The starting design is a 63-residue minibinder that lays its fourth strand alongside a strand of its target, the 16S rRNA (guanine(966)-N(2))-methyltransferase RsmD from Nitrospirota.

Target sequence: MGKVKIIAGALKGKTLKATVTKSLRPTSAKVRESLFNIIREITHGCRFLDLYAGTGAVGLEALSRGAKRVVFVDRSAKAIEAIVSIPAFKISGSCAAFVGVAKSVLKKLENINETFNCIYIDPPYYSDEIENIMPVIASTKVLTAGCHVILEHPAKKQLPHAIGNLITKKQYKYGDISLTVYEFLQD

Starting design: MKFKPEGIELFKFDGKQYFSMRAYDENDKLLLAFIFEVPLDESEEKAKEKGKEIVELFFKGDE

This is the structural model for those sequences.
Amino acid sequence: MGKVKIIAGALKGKTLKATVTKSLRPTSAKVRESLFNIIREITHGCRFLDLYAGTGAVGLEALSRGAKRVVFVDRSAKAIEAIVSIPAFKISGSCAAFVGVAKSVLKKLENINETFNCIYIDPPYYSDEIENIMPVIASTKVLTAGCHVILEHPAKKQLPHAIGNLITKKQYKYGDISLTVYEFLQD
Amino acid sequence: MKFKPEGIELFKFDGKQYFSMRAYDENDKLLLAFIFEVPLDESEEKAKEKGKEIVELFFKGDE
């Protein structure tokens, strides 16, 4: 049974029991700690989207650190069922979770007027999913001006500096993986 | 798409009122879990109607 521990905030030290499947991998604690150091100035009060949620470790860390709203998306119903069963999901009235393919759910989030200041994206590495989803994110109505879009990807993957109005701000390397931070620049 | 709402409850937290809703497919697989703020004086009946409208809007275009 996989375990994921919340690093800081109101839920510090709480352990998540992950349902392990072939396609379900938690983001490492090292990467999560670094992510929340990178976005420290915007995390409190933010609207956070965990778009390939998996165990929900990233989104739950955001909630623990004072995010105002956290939305979890994953194609696996089992992954989402595990997330919504966690008591922290209900505590603040601040959460939603949706089962579906990321592209489809993004369109549906537009229909219900959800908006986000921060989006975390950790798609499966074995596909062209990054190339497929990033243009959709760049054009979705769920972005607010200055939204941070953070992509977790293999360190060797080459990414364009700009995707529509998403502009690379910084890239961070952690061995074989990197985080690329984009900012949405609205006219 | 056909869905079954469940787990509906009205609750208060930190001076605000919220409604919690879930929806399942025909095979009882979870499709969504959604919490949204409602007025402090909102009745459960009105909150349910708002929740159903949100779910319908979320699935708009799936038919």

Binder residues L31, A33 and I35 form backbone hydrogen bonds with target V99, A97 and C95. On one side of this pairing, binder L30 rests against the target helix bearing I80, E81 and V84. On the other, the binder's helix brings I54, L57 and F58 against target I112, and binder F58 and L32 meet target F98. All structures and changes in binding described here are computed, and none is confirmed by measurement.

## Design 1: L32F/F59T

There is reason to expect that L32F/F59T weakens binding. In the starting design, binder L32 lies against target F98, while F59 in the helix only grazes target K108. The variant cannot be placed on the target with confidence. Phenylalanine may crowd the strand pairing, but the effect of shrinking F59 cannot be separated from this.

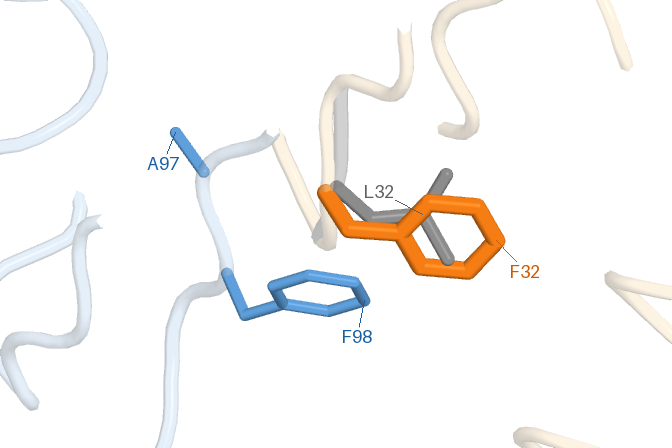
L32F beside target A97 and F98, with the old side chain gray, the new one orange and target residues blue. Only one of the repeated predictions is pictured each time, with dashes for its possible hydrogen bonds; the text goes by what most predictions agree on, which may be fewer bonds.

## Design 2: F34W/F58H

Comparing F34W/F58H with the running best, the predicted advantage goes to the running best. Binder F34 covers target A96, and F58 sits among target F98, K108 and I112. The variant has no reliable binding position. Tryptophan may be too bulky on the pairing strand, or histidine too polar for a largely hydrophobic patch.

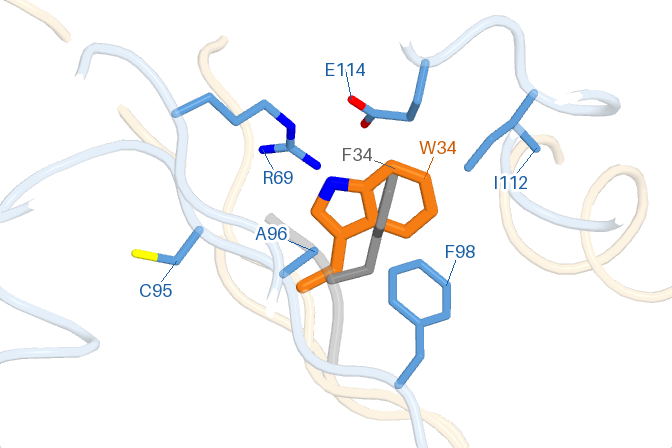
F34W with target R69, C95, A96, F98, I112 and E114.

## Design 3: Y18W/F58Y

Versus the running best, Y18W/F58Y is predicted to bind better. On the binder's third strand, the larger W18 extends the contact with target G93 to S94. Y58 keeps the packing of phenylalanine, adds a hydrogen bond to target R69, and bonds to target N111 through its backbone. Some contacts shift elsewhere, including the loss of the binder I35 backbone bond to target R69. Either substitution could supply the gain, and both are carried forward.

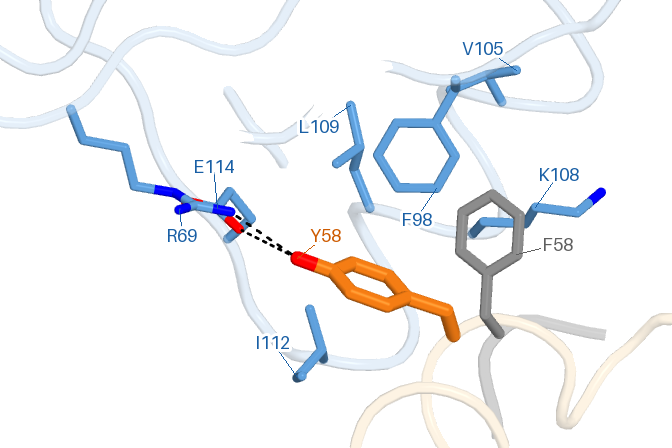
F58Y with target R69, F98, K108 and I112 among its neighbors.

## Design 4: L30F/I54Y

The predicted affinity of L30F/I54Y comes out ahead of the running best. In the binder loop, F30 adds target I80 to the contacts leucine makes with target E81 and V99. In the helix, I54 only brushes target I112, whereas Y54 packs against both I112 and F98 and takes over the hydrogen bond to target R69 from Y58. The larger rings probably fill underused space, and both are kept.

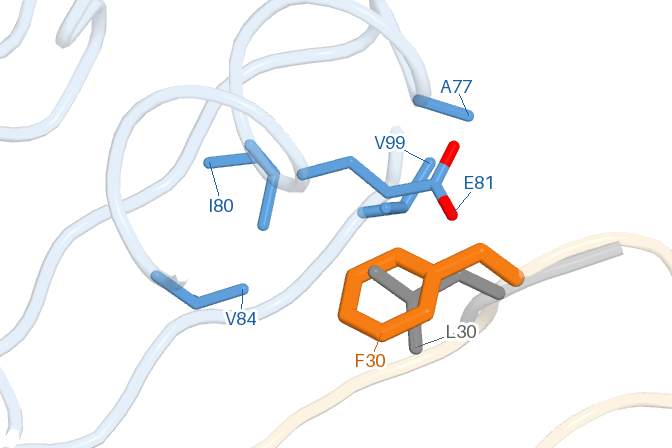
L30F with target A77, I80, E81, V84 and V99.

## Design 5: Y54N/K60Y

Y54N/K60Y is expected to make binding weaker. The short N54 loses tyrosine's contacts with target R69 and F98 and scarcely reaches I112. In the following loop, Y60 lacks the backbone bond that K60 makes to target N111, and the salt bridge from binder D62 to target K108 also disappears. Any of these losses could contribute.

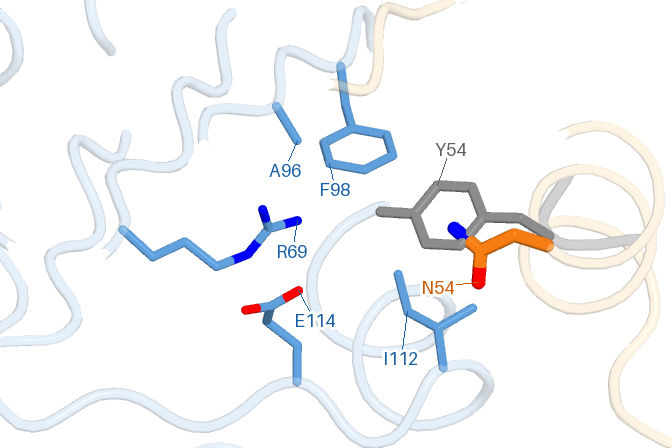
Y54N with target R69, A96, F98, I112 and E114.

## Design 6: L57E/Y58F

Between L57E/Y58F and the running best, the running best has a large predicted advantage. Binder E57 still touches target I112 but loses leucine's contact with N111, and it places a charge against a hydrophobic side chain. F58 retains the ring packing and adds target V105, but its backbone no longer bonds to target N111. That bond does not involve the tyrosine hydroxyl, so its loss suggests a small shift in position.

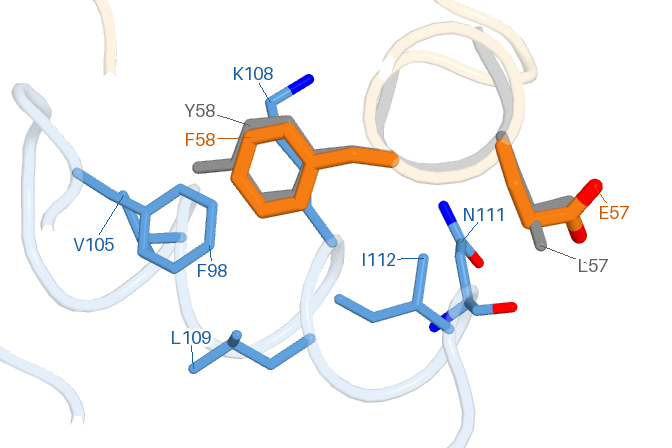
L57E/Y58F with target F98, V105, K108, L109, N111 and I112.

## Design 7: Y54F/Y58F

Versus the running best, Y54F/Y58F is modelled as binding far worse. Only the hydroxyl groups are removed, and both rings keep their packing partners. However, binder position 54 loses its hydrogen bond to target R69, and positions 57 and 58 lose their contacts with target N111. Ring packing alone appears insufficient to hold the helix at its best.

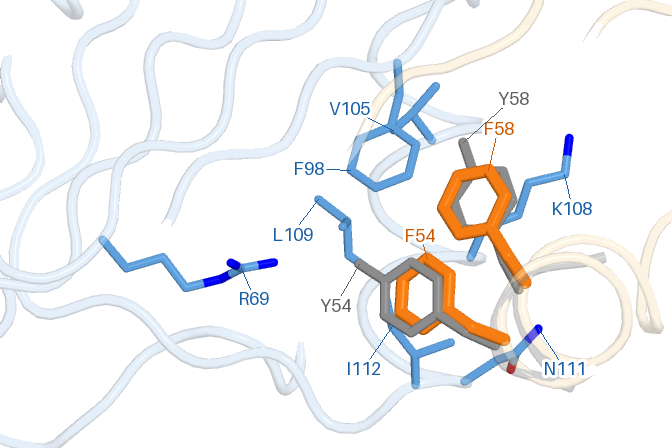
Y54F/Y58F with target R69, F98, K108, N111 and I112 among the surrounding residues.

## Design 8: M21A/L32A

The computed affinity of M21A/L32A comes out far behind the running best. Binder A32 still touches target F98, and position 21 on the third strand has no consistent target contact before or after, so the contacts do not explain the drop. Alanine may cover F98 less fully, or losing methionine may loosen the binder's own fold.

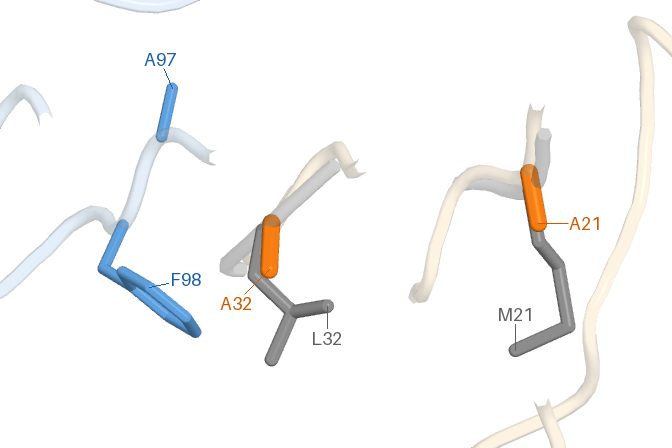
M21A/L32A, with target A97 and F98 shown.

## Design 9: L32Q/Y58L

There is reason to expect that L32Q/Y58L makes binding much weaker. Binder L32 and Y58 both rest on target F98. With one made polar and the other stripped of its ring, no dependable bound arrangement emerges, plausibly because this shared patch is disturbed from two directions.

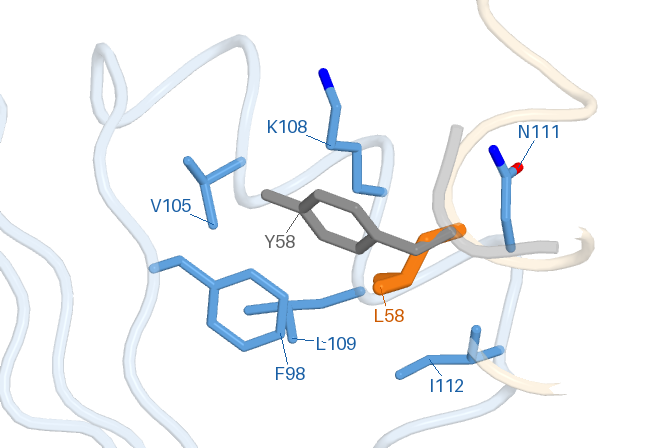
Y58L with target F98, V105, K108, L109, N111 and I112.

## Design 10: L57H/Y58D

For L57H/Y58D against the running best, the prediction strongly favors the running best. Binder L57 and Y58 together cover target I112, and the variant's placement is uncertain. Histidine and aspartate are more polar and probably cover this surface poorly, even with the positive target K108 nearby.

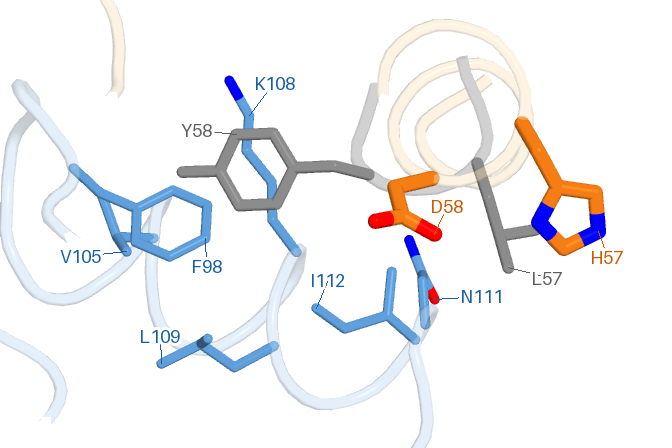
L57H/Y58D with target F98, V105, K108, L109, N111 and I112.

## Design 11: L32Q/A33W

Versus the running best, L32Q/A33W is predicted to bind far worse. Binder Q32 still meets target F98. W33 keeps alanine's backbone pairing and its contact with target V84, and spreads onto target F89, C95, A96 and A97, while binder I35 loses target K90. Wider contact need not mean a better fit: tryptophan may strain the pairing, although the polar Q32 could equally be responsible.

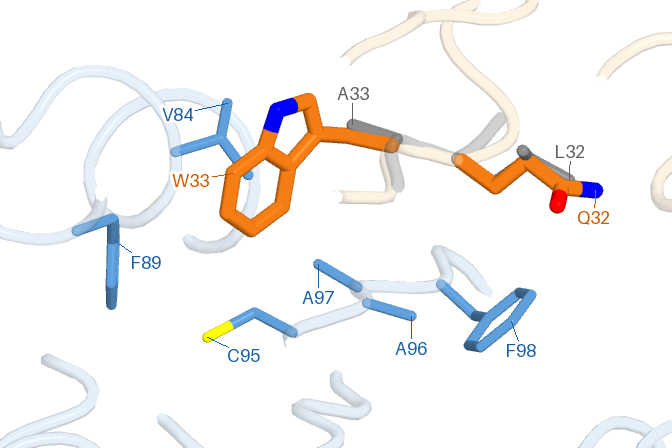
L32Q/A33W with target V84, F89, C95, A96, A97 and F98.

## Design 12: F11Y/I35V

The predicted affinity of F11Y/I35V comes out ahead of the running best. On the binder's second strand, Y11 stays against target K90 and adds a hydrogen bond to its backbone. The smaller V35 preserves isoleucine's contacts and gains a backbone bond to target S94, while binder A33 now reaches target F89. This end of the interface may settle more closely, and both substitutions are carried forward.

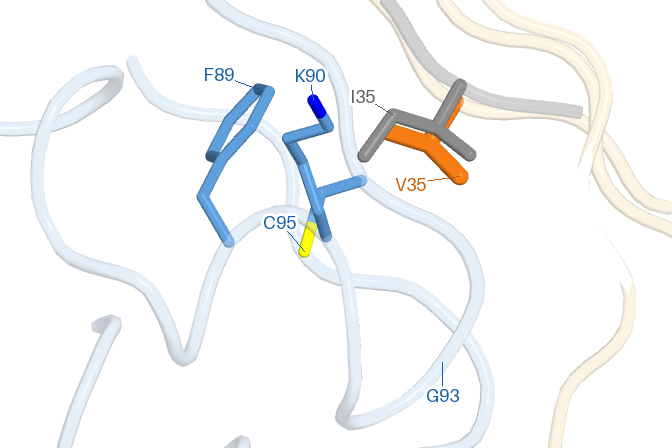
I35V with target F89, K90, G93 and C95.

## Design 13: F13H/S43T

F13H/S43T is expected to weaken binding. On the second strand, binder H13 keeps phenylalanine's packing against target I91 and adds a hydrogen bond to its backbone, but binder V35 loses its bond to target S94. Loop position 43 has no lasting target contact with either side chain, so any effect there is probably indirect.

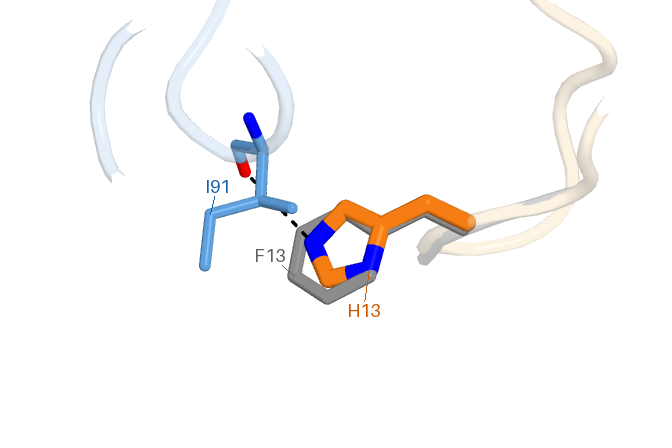
F13H beside target I91.

## Design 14: S20T/Y58F

Between S20T/Y58F and the running best, the predicted advantage lies heavily with the running best. Binder position 20, on the third strand, only skims target K90 as either serine or threonine. F58 again loses the backbone bond to target N111, and binder W18, A33 and V35 lose contact with target S94, F89 and K90, respectively. Y58F recurs in large predicted losses, which points to the tyrosine, though it is never changed back alone.

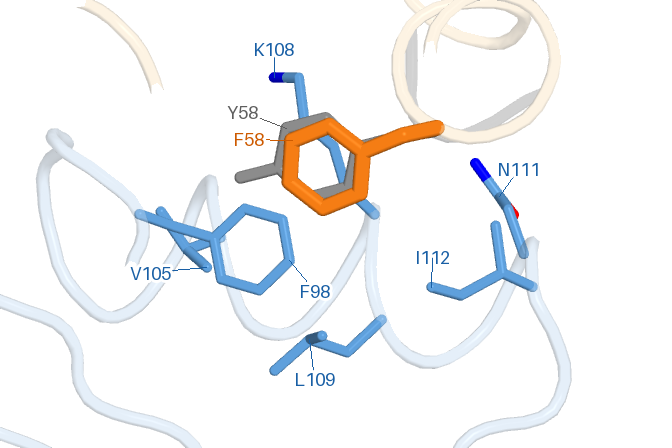
Y58F with target F98, V105, K108, L109, N111 and I112.

## Design 15: F13H/G51A

Versus the running best, F13H/G51A is predicted to bind about equally well. Binder H13 again bonds to the backbone of target I91, and helix position 51 makes no regular target contact as glycine or alanine. The new bond may merely repay the cost of drawing a polar ring out of water. The running best is retained.

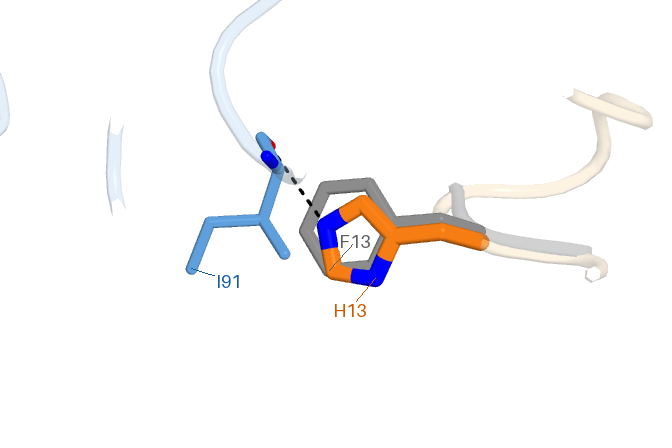
F13H next to target I91.

## Design 16: F13H/K29N

The modelled affinity of F13H/K29N comes out roughly even with the running best, which stays in place. Binder H13 makes the same contacts with target I91, and neither lysine nor asparagine at loop position 29 engages the target consistently.

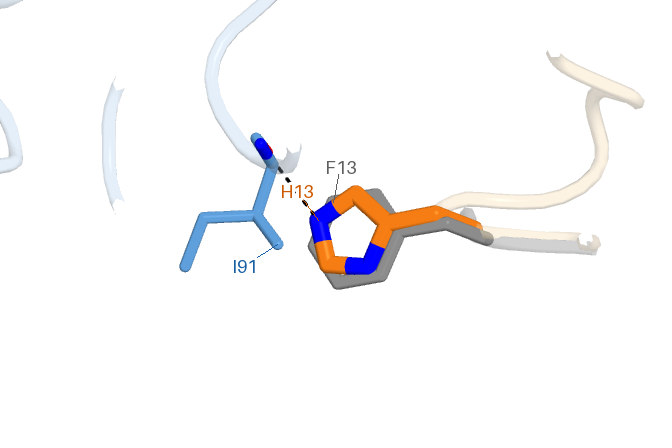
F13H and target I91.

## Design 17: F13H/E53A

F13H/E53A is expected to make binding neither stronger nor weaker, and it is not adopted. Binder H13 repeats its bond to target I91, while helix position 53 has no stable target contact before or after. These ties suggest that F13H is close to neutral and that the loss in design 13 owes more to S43T or to that combination.

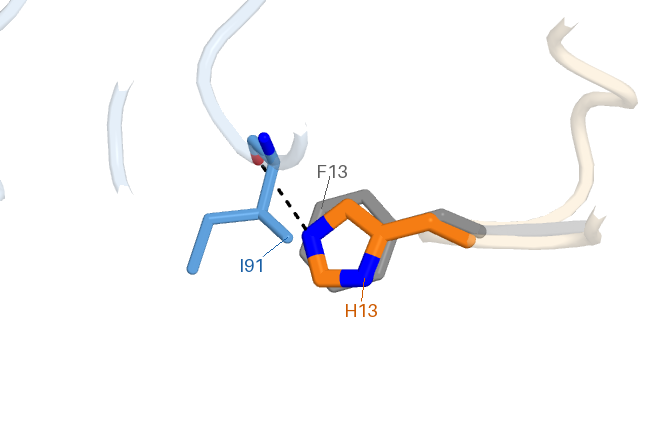
F13H alongside target I91.

## What the target favors

The best design overall is design 12, carrying F11Y/Y18W/L30F/I35V/I54Y/F58Y. It has a confidently modelled interface and is predicted to bind far better than the starting design.

Final design: MKFKPEGIELYKFDGKQWFSMRAYDENDKFLLAFVFEVPLDESEEKAKEKGKEYVELYFKGDE

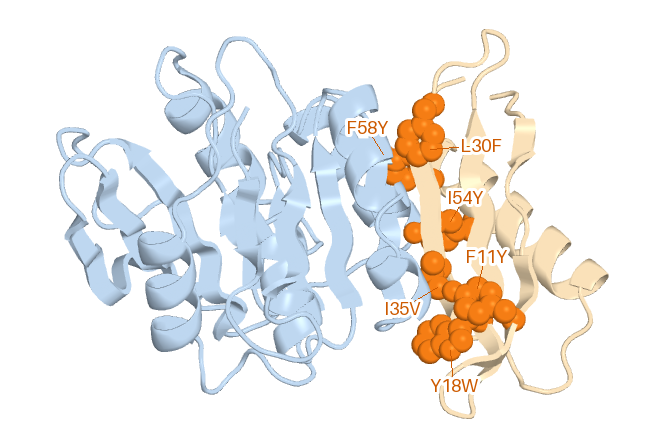
The final complex, with the target pale blue, the binder pale orange and the side chains that differ from the start shown as orange spheres.

The predictions favor a binder strand that pairs with target C95, A97 and V99, with leucine at binder position 32, alanine at 33, phenylalanine at 34 and valine at 35. Beside it, they favor tyrosines at 54 and 58, with leucine at 57, to cover target F98 and I112 while hydrogen bonding to target R69 and N111. At the edges, the preferred design places aromatic rings at 30 against target I80, at 18 against target G93 and S94, and at 11 against target K90, where a hydroxyl can reach the backbone. Binder E9 and D62 form salt bridges with target K90 and K108, and position 13 accepts phenylalanine or histidine.

Because the substitutions come in pairs, individual preferences remain inferences. The predictions argue against extra bulk at binder positions 32 to 34, a small or polar residue at 32, polar replacements for L57, and giving up either tyrosine in the helix.